# Substitutions in a nanobody against Bacillus phosphoribosylaminoimidazole synthetase

The target is phosphoribosylaminoimidazole synthetase from Bacillus: MKVKCITNLGDTFSEGLLKQGYNRDSIINLEIYKEYVVYGISSLDGELDYLILGESEKLPSWYPAELFEVSNPLQPLEWYFADHEQSKATTIEYIWGYKELALNDRHALGLMERVNKDIEIFLKRKAEIDEFEE

The starting nanobody, numbered sequentially like the target, is: QVQLVESGGGMVQPGGSLRLSCAASGFTFNNYVMSWVRRAPGKGPEWVSYIYQGGAQKIYADSVKGRFTISRDNAKNTLYLQMNSLKPEDTALYYCARRASGDGDDKDYWGQGTQVTVSS

A model of the two together, with the target as the first chain:
């Protein structure tokens, strides 16, 4: 799945994003009209986010779906779905993505802590998904 | 220059509550993942929670999930930690941290910390 950035400024943020804590002063580290590979999708309070690598990032972050237009809607074959509504480790309700992203609620933590095992898992899944998007 | 100033620490009895604040300046606050990290006496750093740039997406350590709530106010450049049902094990110096992002930014930035002491 690929998405194209259509805005990187907060001045046009919807009320839904403002309720989530974004503001009009936001500057998003994305290049307008650039395509980004999506490594996962999350849902929180009816708002979708895409897991992507922003400009100059080495580890992925969640970006609001409204910043993008979907350019390739086909998702990778081995994506999993998980319902995290019972989890107290994350506020994210639903995740679609590679196995460890969706099924292991500690994987995102390992990426933030730069645990070597979780970085290796992400880099492997990134390479698989990037090849799928070729 | 990056500055992170924590406040709101203090002494509280077990079962009590505290709210920590962190005032951020010298960078575009809403472009960064923010976190709370704690250091207990005689121990290394332990991360507590992360909050993504918009403030809706949050991650908690197992030791604090269900008791602590991280939040941010991007209009005020302020990070918060609401700590409920405090335990003696929560006694630590609590730091506000800005996570590294992208090229040339290989380190997290830390504040000076605010002391939380939970004892009867």
């Amino acid at each position: 799945m690929k998405v194209k950035c259509i805005t990187n400024l907060g001045d046009t943020f919807s009320e839904g994003l403002l309720k989530q804590g974004y503001n009009r002063d936001s500057i998003i580290n994305l290049e307008i009209y650039k395509e980004y590979v999506v490594y996962g999708i999350s849902s929180l309070d009816g708002e979708l986010d895409y897991l992507i690598l922003g400009e100059s990032e080495k580890l992925p972050s969640w970006y609001p779906a409204e910043l993008f237009e979907v350019s390739n809607p086909l998702q990778p074959l081995e994506w999993y779905f998980a319902d995290h509504e019972q989890s107290k480790a994350t506020t994210i309700e639903y995740i679609w993505g590679y196995k460890e992203l969706a099924l292991n609620d500690r994987h995102a933590l390992g990426l933030m802590e730069r645990v070597n095992k979780d970085i290796e898992i992400f880099l492997k899944r990134k390479a698989e998904i990037d090849e799928f998007e070729e | 220059q990056v500055q992170l100033v924590e406040s709101g620490g203090g002494m509280v009895q077990p079962g009590g509550s505290l709210r920590l604040s962190c005032a951020a300046s010298g960078f575009t606050f809403n472009n960064y993942v923010m976190s709370w990290v704690r250091r207990a006496p005689g121990k290394g750093p332990e991360w507590v929670s992360y909050i993504y740039q918009g403030g809706a997406q949050k991650i908690y350590a197992d030791s604090v999930k269900g008791r602590f709530t991280i939040s941010r106010d991007n209009a005020k450049n302020t990070l918060y930690l609401q700590m409920n049902s405090l335990k003696p094990e929560d006694t630590a110096l609590y730091y506000c941290a800005r996570r590294a992002s992208g090229d040339g930014d290989d380190k997290d930035y830390w504040g000076q910390g605010t002391q939380v002491t939970v004892s009867s």

Nothing here is measured at the bench; every structure and every change in binding is a computed prediction.

1. What does Y50M, in the binder's CDR2, do to binding? It weakens it, by prediction. Tyr50 rests against the target's Met112 and Glu113, hydrogen bonding to Glu113 and to the backbone of Met112. The methionine candidate cannot be placed reliably on the target. Those bonds probably matter in this setting, and methionine has no hydroxyl to make them. The starting nanobody remains the parent sequence.

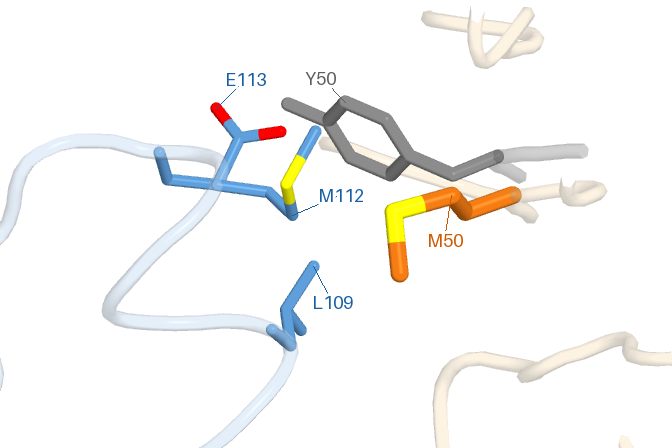
Close-up of Y50M, with the old side chain in gray, the new one in orange, and target residues Leu109, Met112 and Glu113 in blue. Here and below, any dashes link polar atoms that lie close in one sampled model; the text goes by what most predictions agree on, which may be fewer bonds.

2. Could N31W, in CDR1, cost the binder some of its grip? Yes, the predicted grip loosens. Asn31 hydrogen bonds to the backbone of the target's Ile27, while the tryptophan candidate has no dependable pose. A small amide seems to suit this backbone contact better than a bulky ring, and Asn31 stays.

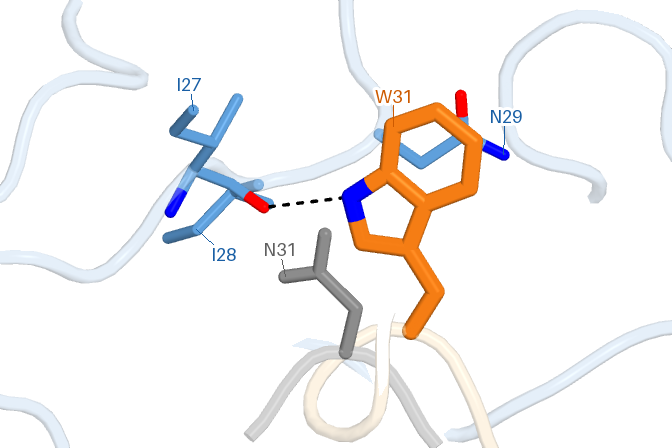
N31W with target residues Ile27, Ile28 and Asn29.

3. Is the G54P candidate worse at binding than the parent sequence? No, they are predicted to be comparable. Gly54 in CDR2 shares a backbone hydrogen bond with the target's Gly21. Proline keeps it and also lies against Gln20, Gly21 and Tyr22. The loop apparently tolerates the rigid ring, but the added contact brings no clear benefit, so glycine is retained.

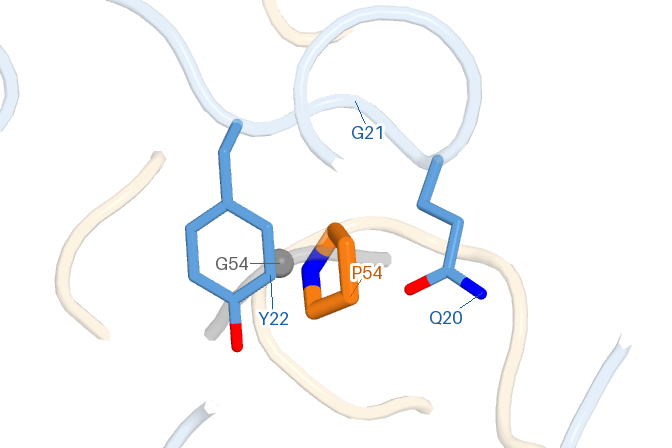
G54P with target residues Gln20, Gly21 and Tyr22.

4. What is the binding outcome of K107E, in CDR3? A predicted reduction. Lys107 has no lasting contact with the target, and the glutamate candidate's placement is uncertain, so the contacts do not explain the loss. The charge reversal is dropped.

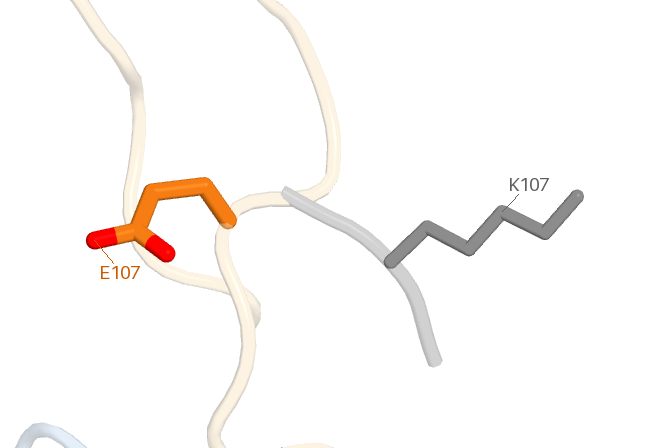
K107E laid onto the parent sequence's pose, with no target residue near enough to draw.

5. Could K58L loosen the binder's hold? Yes, the modelled hold weakens. Lys58 in CDR2 uses its backbone to hydrogen bond with the target's Thr90 and Thr91, and it also leans on Thr91. Leucine could in principle keep those bonds, yet no trustworthy arrangement emerges for it. This suggests that the lysine side chain matters too, and it stays.

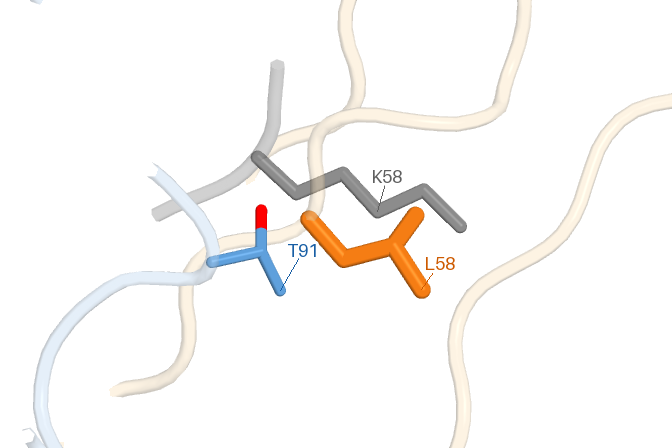
K58L with target residue Thr91.

6. Does N30K bind less well than the parent sequence? Yes, according to the prediction. Asn30 in CDR1 hydrogen bonds to the target's Asn23 and Ser26; with lysine, the complex is poorly defined. A long, charged side chain that can only donate hydrogen bonds is probably a poor substitute for the short amide, which is kept.

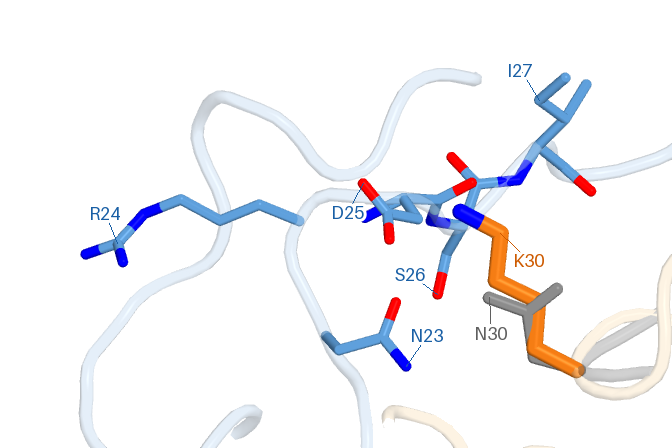
N30K laid onto the parent sequence's pose, with target residues Asn23 through Ile27.

7. What happens to binding with R99I, in CDR3? A large predicted improvement. Arg99 lies against the target's Met112 and hydrogen bonds to its backbone, but also brings a positive charge close to the target's Arg114. Isoleucine only grazes these two residues. Elsewhere, the binder's Tyr50 takes over from Trp47 in contacting target Leu109 and loses its bond to Glu113. Since the gain comes despite lost hydrogen bonds, relief of charge repulsion is the likeliest reason. This candidate becomes the parent sequence.

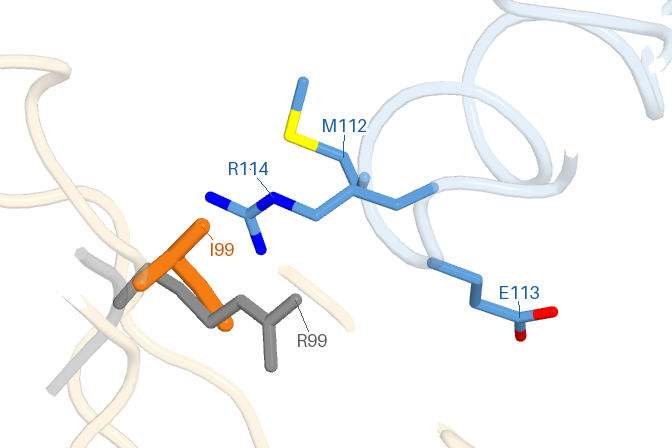
R99I with target residues Met112, Glu113 and Arg114.

8. Could D103M cost the binder any grip? No, the computed grip stays much as before. Asp103 in CDR3 just brushes the target's Ser56, whereas methionine settles against the target's Asn29. The binder's Tyr52 also gains contact with target Met112, and its Asp106 forms a salt bridge with target Lys58. These additions yield no clear advantage, and the substitution is not carried forward.

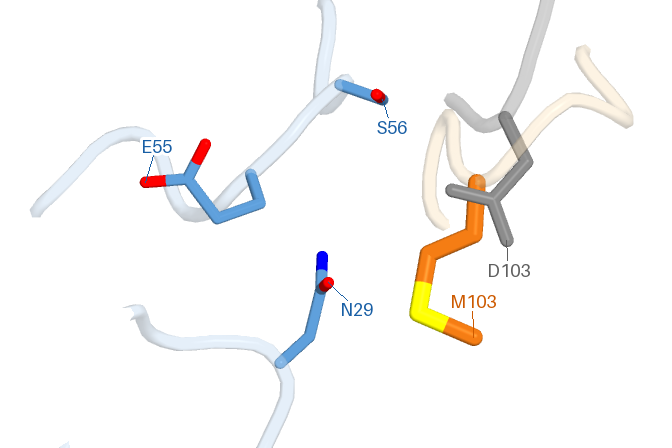
D103M with target residues Asn29, Glu55 and Ser56.

9. Is Q57F a poorer binder than the parent sequence? Yes, it is predicted to be far poorer. Gln57 in CDR2 hydrogen bonds to the target's Asp49 while nestling against Trp62 and Ile92. The phenylalanine candidate finds no convincing pose. Its ring offers the carboxylate no hydrogen bond donor, which may account for the loss. Gln57 stays.

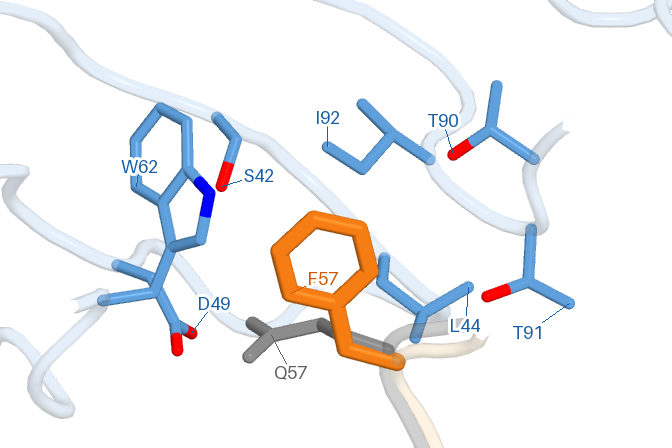
Q57F with target residues including Asp49, Trp62 and Ile92.

10. What does Y52R do to binding? It reduces it sharply in the prediction. Tyr52 in CDR2 sits against the target's Trp62, and the arginine candidate cannot be positioned with any certainty. Trading an aromatic ring for a flexible, charged side chain plausibly spoils that packing, so the parent sequence stands.

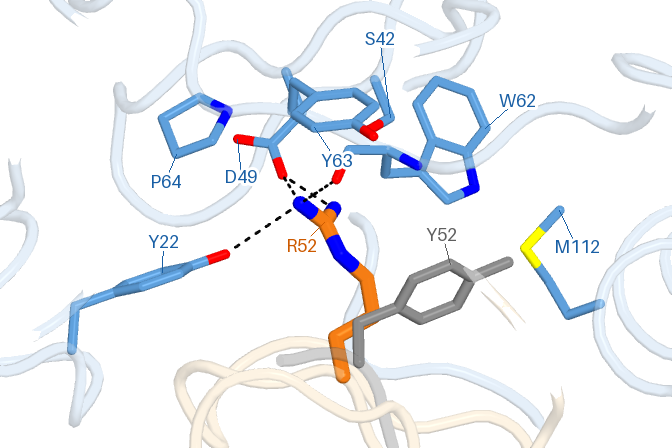
Y52R with target residues including Asp49, Trp62 and Met112.

11. Might D108F weaken the binder's hold? Yes, the expected hold is much weaker. Asp108 in CDR3 forms a salt bridge with the target's Arg114. Phenylalanine has no charge to offer, and its candidate lacks a reliable pose. Taken with R99I, this suggests that Arg114 favors a negative neighbor and disfavors a positive one. Asp108 is retained.

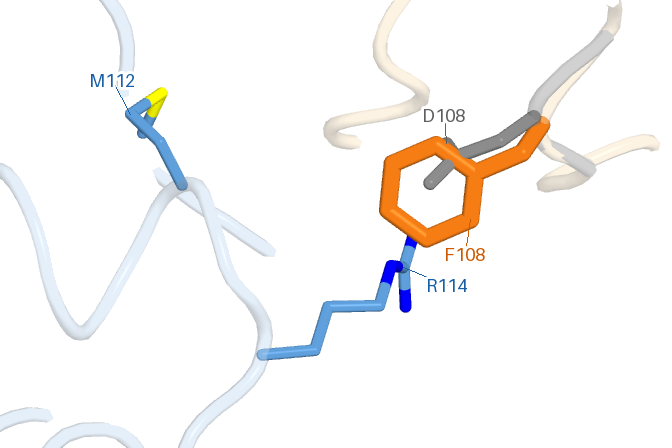
D108F with target residues Met112 and Arg114.

12. Is the S101L candidate worse at binding than the parent sequence? No, it is predicted to be better. Ser101 in CDR3 scarcely reaches the target's Ser56 and Glu57. Leucine fits against the target's Glu57, Leu59 and Met112, and its backbone hydrogen bonds to the backbones of target Lys58 and Leu59. The binder's Gln53 also gains a bond to target Ser61. The larger nonpolar side chain may anchor the loop where the backbones can pair. S101L joins R99I in the parent sequence.

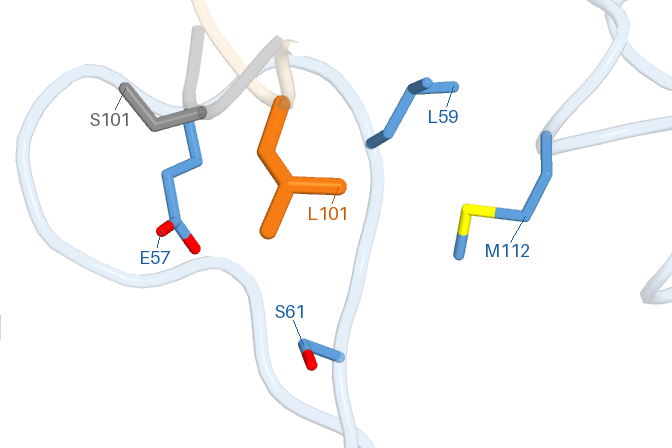
S101L with target residues Glu57, Leu59, Ser61 and Met112.

13. What is the binding outcome of Y50M on this parent sequence? A predicted improvement. By now Tyr50 contacts the target's Leu109, Met112 and Glu113 without its earlier hydrogen bonds, and methionine keeps the packing with Leu109 and Met112. Elsewhere in the binder, the Trp47 backbone gains a bond to target Glu113, Asp62 comes near the like-charged target Asp105, and Ile59 loses contact with target Ala108 and Leu109. The contrast with the first candidate suggests that a flexible nonpolar side chain suits this patch once the hydroxyl is no longer in use. Y50M is carried forward.

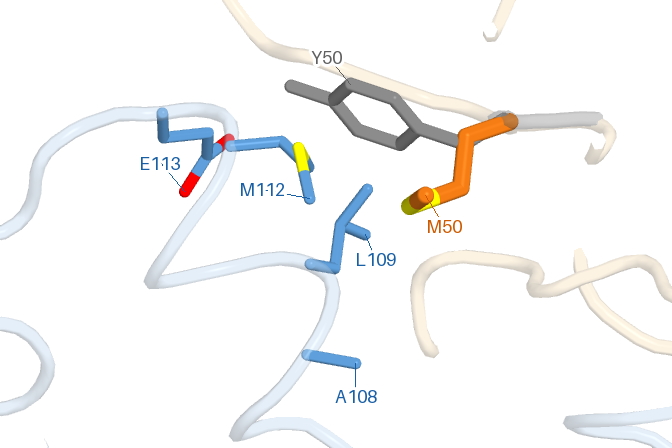
Y50M with target residues Ala108, Leu109, Met112 and Glu113.

14. Could G102H cost the binder some grip? No, the modelled grip is about the same. Gly102 in CDR3 skims the target's Ser56, Glu57 and Lys58; histidine presses against the first two and hydrogen bonds to target Asn29. The binder's Val33 and Tyr52 gain contact with target Met112, and its Asp103 with Ser56. However, the binder's Asn31, Trp47 and Ala100 lose their bonds to target Ile27, Glu113 and Arg114, respectively. Gains and losses appear to cancel, and glycine stays.

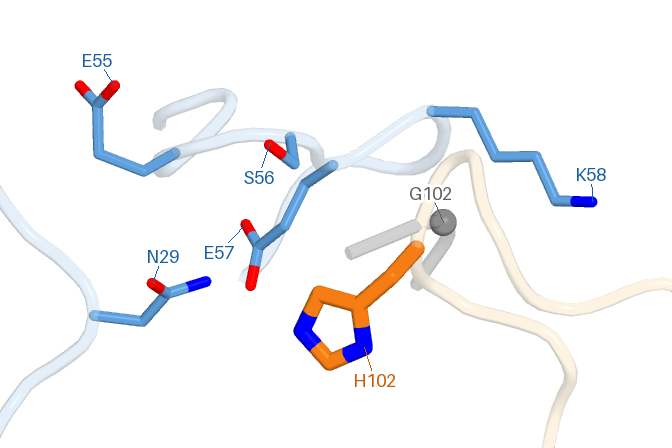
G102H with target residues including Asn29, Ser56 and Glu57.

15. Does Q57F bind worse than the present parent sequence? Yes, far worse by prediction. Gln57 bonds to the target's Asp49 and touches Ile92. Phenylalanine loses that bond but lies against the target's Ser42, Leu44, Asp49, Trp62 and Ile92. The binder's Ala56 even gains a backbone bond with target Gln20, and its Asp62 is no longer close to target Asp105. It seems none of this repays covering a carboxylate while removing its partner, so Gln57 remains.

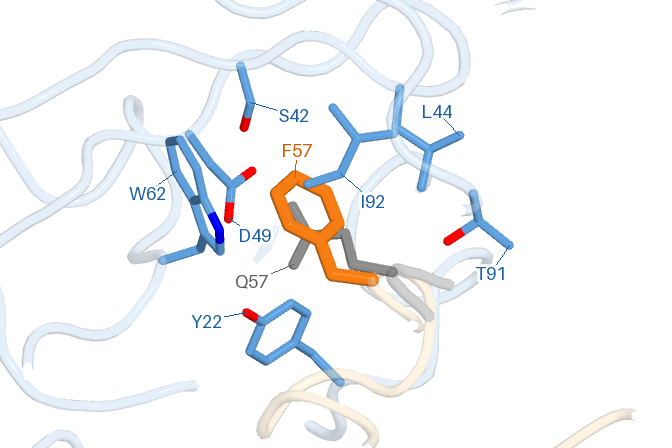
Q57F with target residues including Ser42, Leu44, Asp49, Trp62 and Ile92.

16. What happens to binding with Y52M? A large predicted reduction. Tyr52 rests on the target's Trp62, and the methionine candidate has no well-defined placement. Because neutral methionine fares badly as arginine does, charge alone is an unlikely explanation, and the site probably needs tyrosine's flat ring. The substitution is set aside.

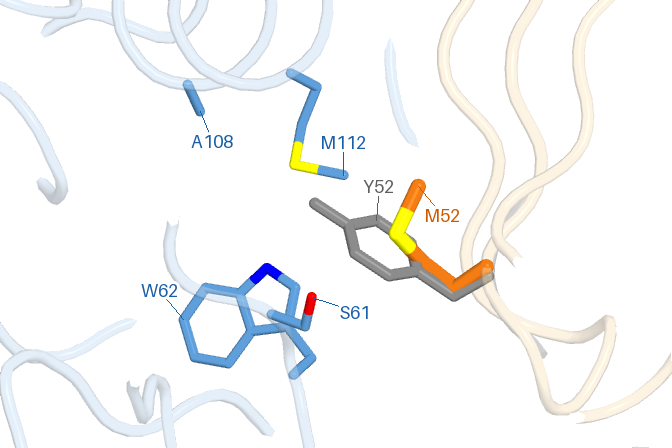
Y52M with target residues Ser61, Trp62, Ala108 and Met112.

The best design overall carries Y50M, R99I and S101L, has a confidently modelled interface, and is predicted to bind far better than the start: QVQLVESGGGMVQPGGSLRLSCAASGFTFNNYVMSWVRRAPGKGPEWVSMIYQGGAQKIYADSVKGRFTISRDNAKNTLYLQMNSLKPEDTALYYCARIALGDGDDKDYWGQGTQVTVSS

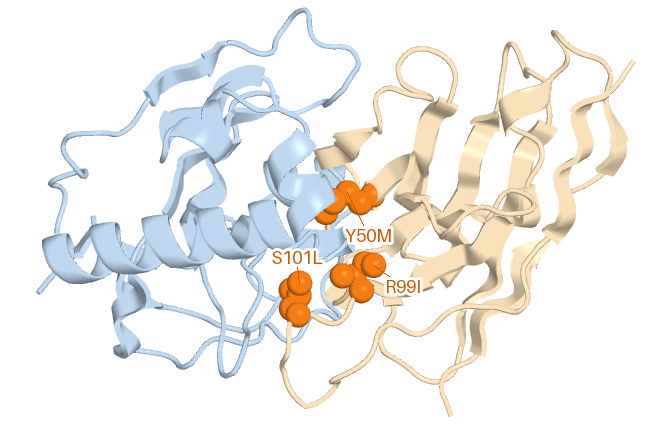
The whole final complex, with the target in pale blue, the binder in pale orange, and the Y50M, R99I and S101L side chains as orange spheres.

What, then, does this target want from a binder? In CDR2, the predictions favor an aromatic Tyr52 against the target's Trp62, a hydrogen-bonding Gln57 facing its Asp49, and Lys58 alongside its Thr90 and Thr91. In CDR1, they favor the small amides of Asn30 and Asn31, bonded to the target's Asn23 and Ile27. Around the target's Met112, they favor nonpolar side chains: Ile99, Leu101 and, with those in place, Met50. The target's Arg114 is best met by the acidic Asp108. The binder's framework extends the modelled interface through Trp47, Tyr60, Asp62, Lys65 and Asn74, though no candidate tests these positions.

The predictions disfavor a positive charge beside the target's Arg114, bulky rings in place of paired polar groups, and, for reasons the contacts leave open, glutamate at binder position 107. Extra contact at binder positions 54, 102 and 103 brings no clear predicted gain, so matching the target's chemistry appears to count for more than simply touching more of it.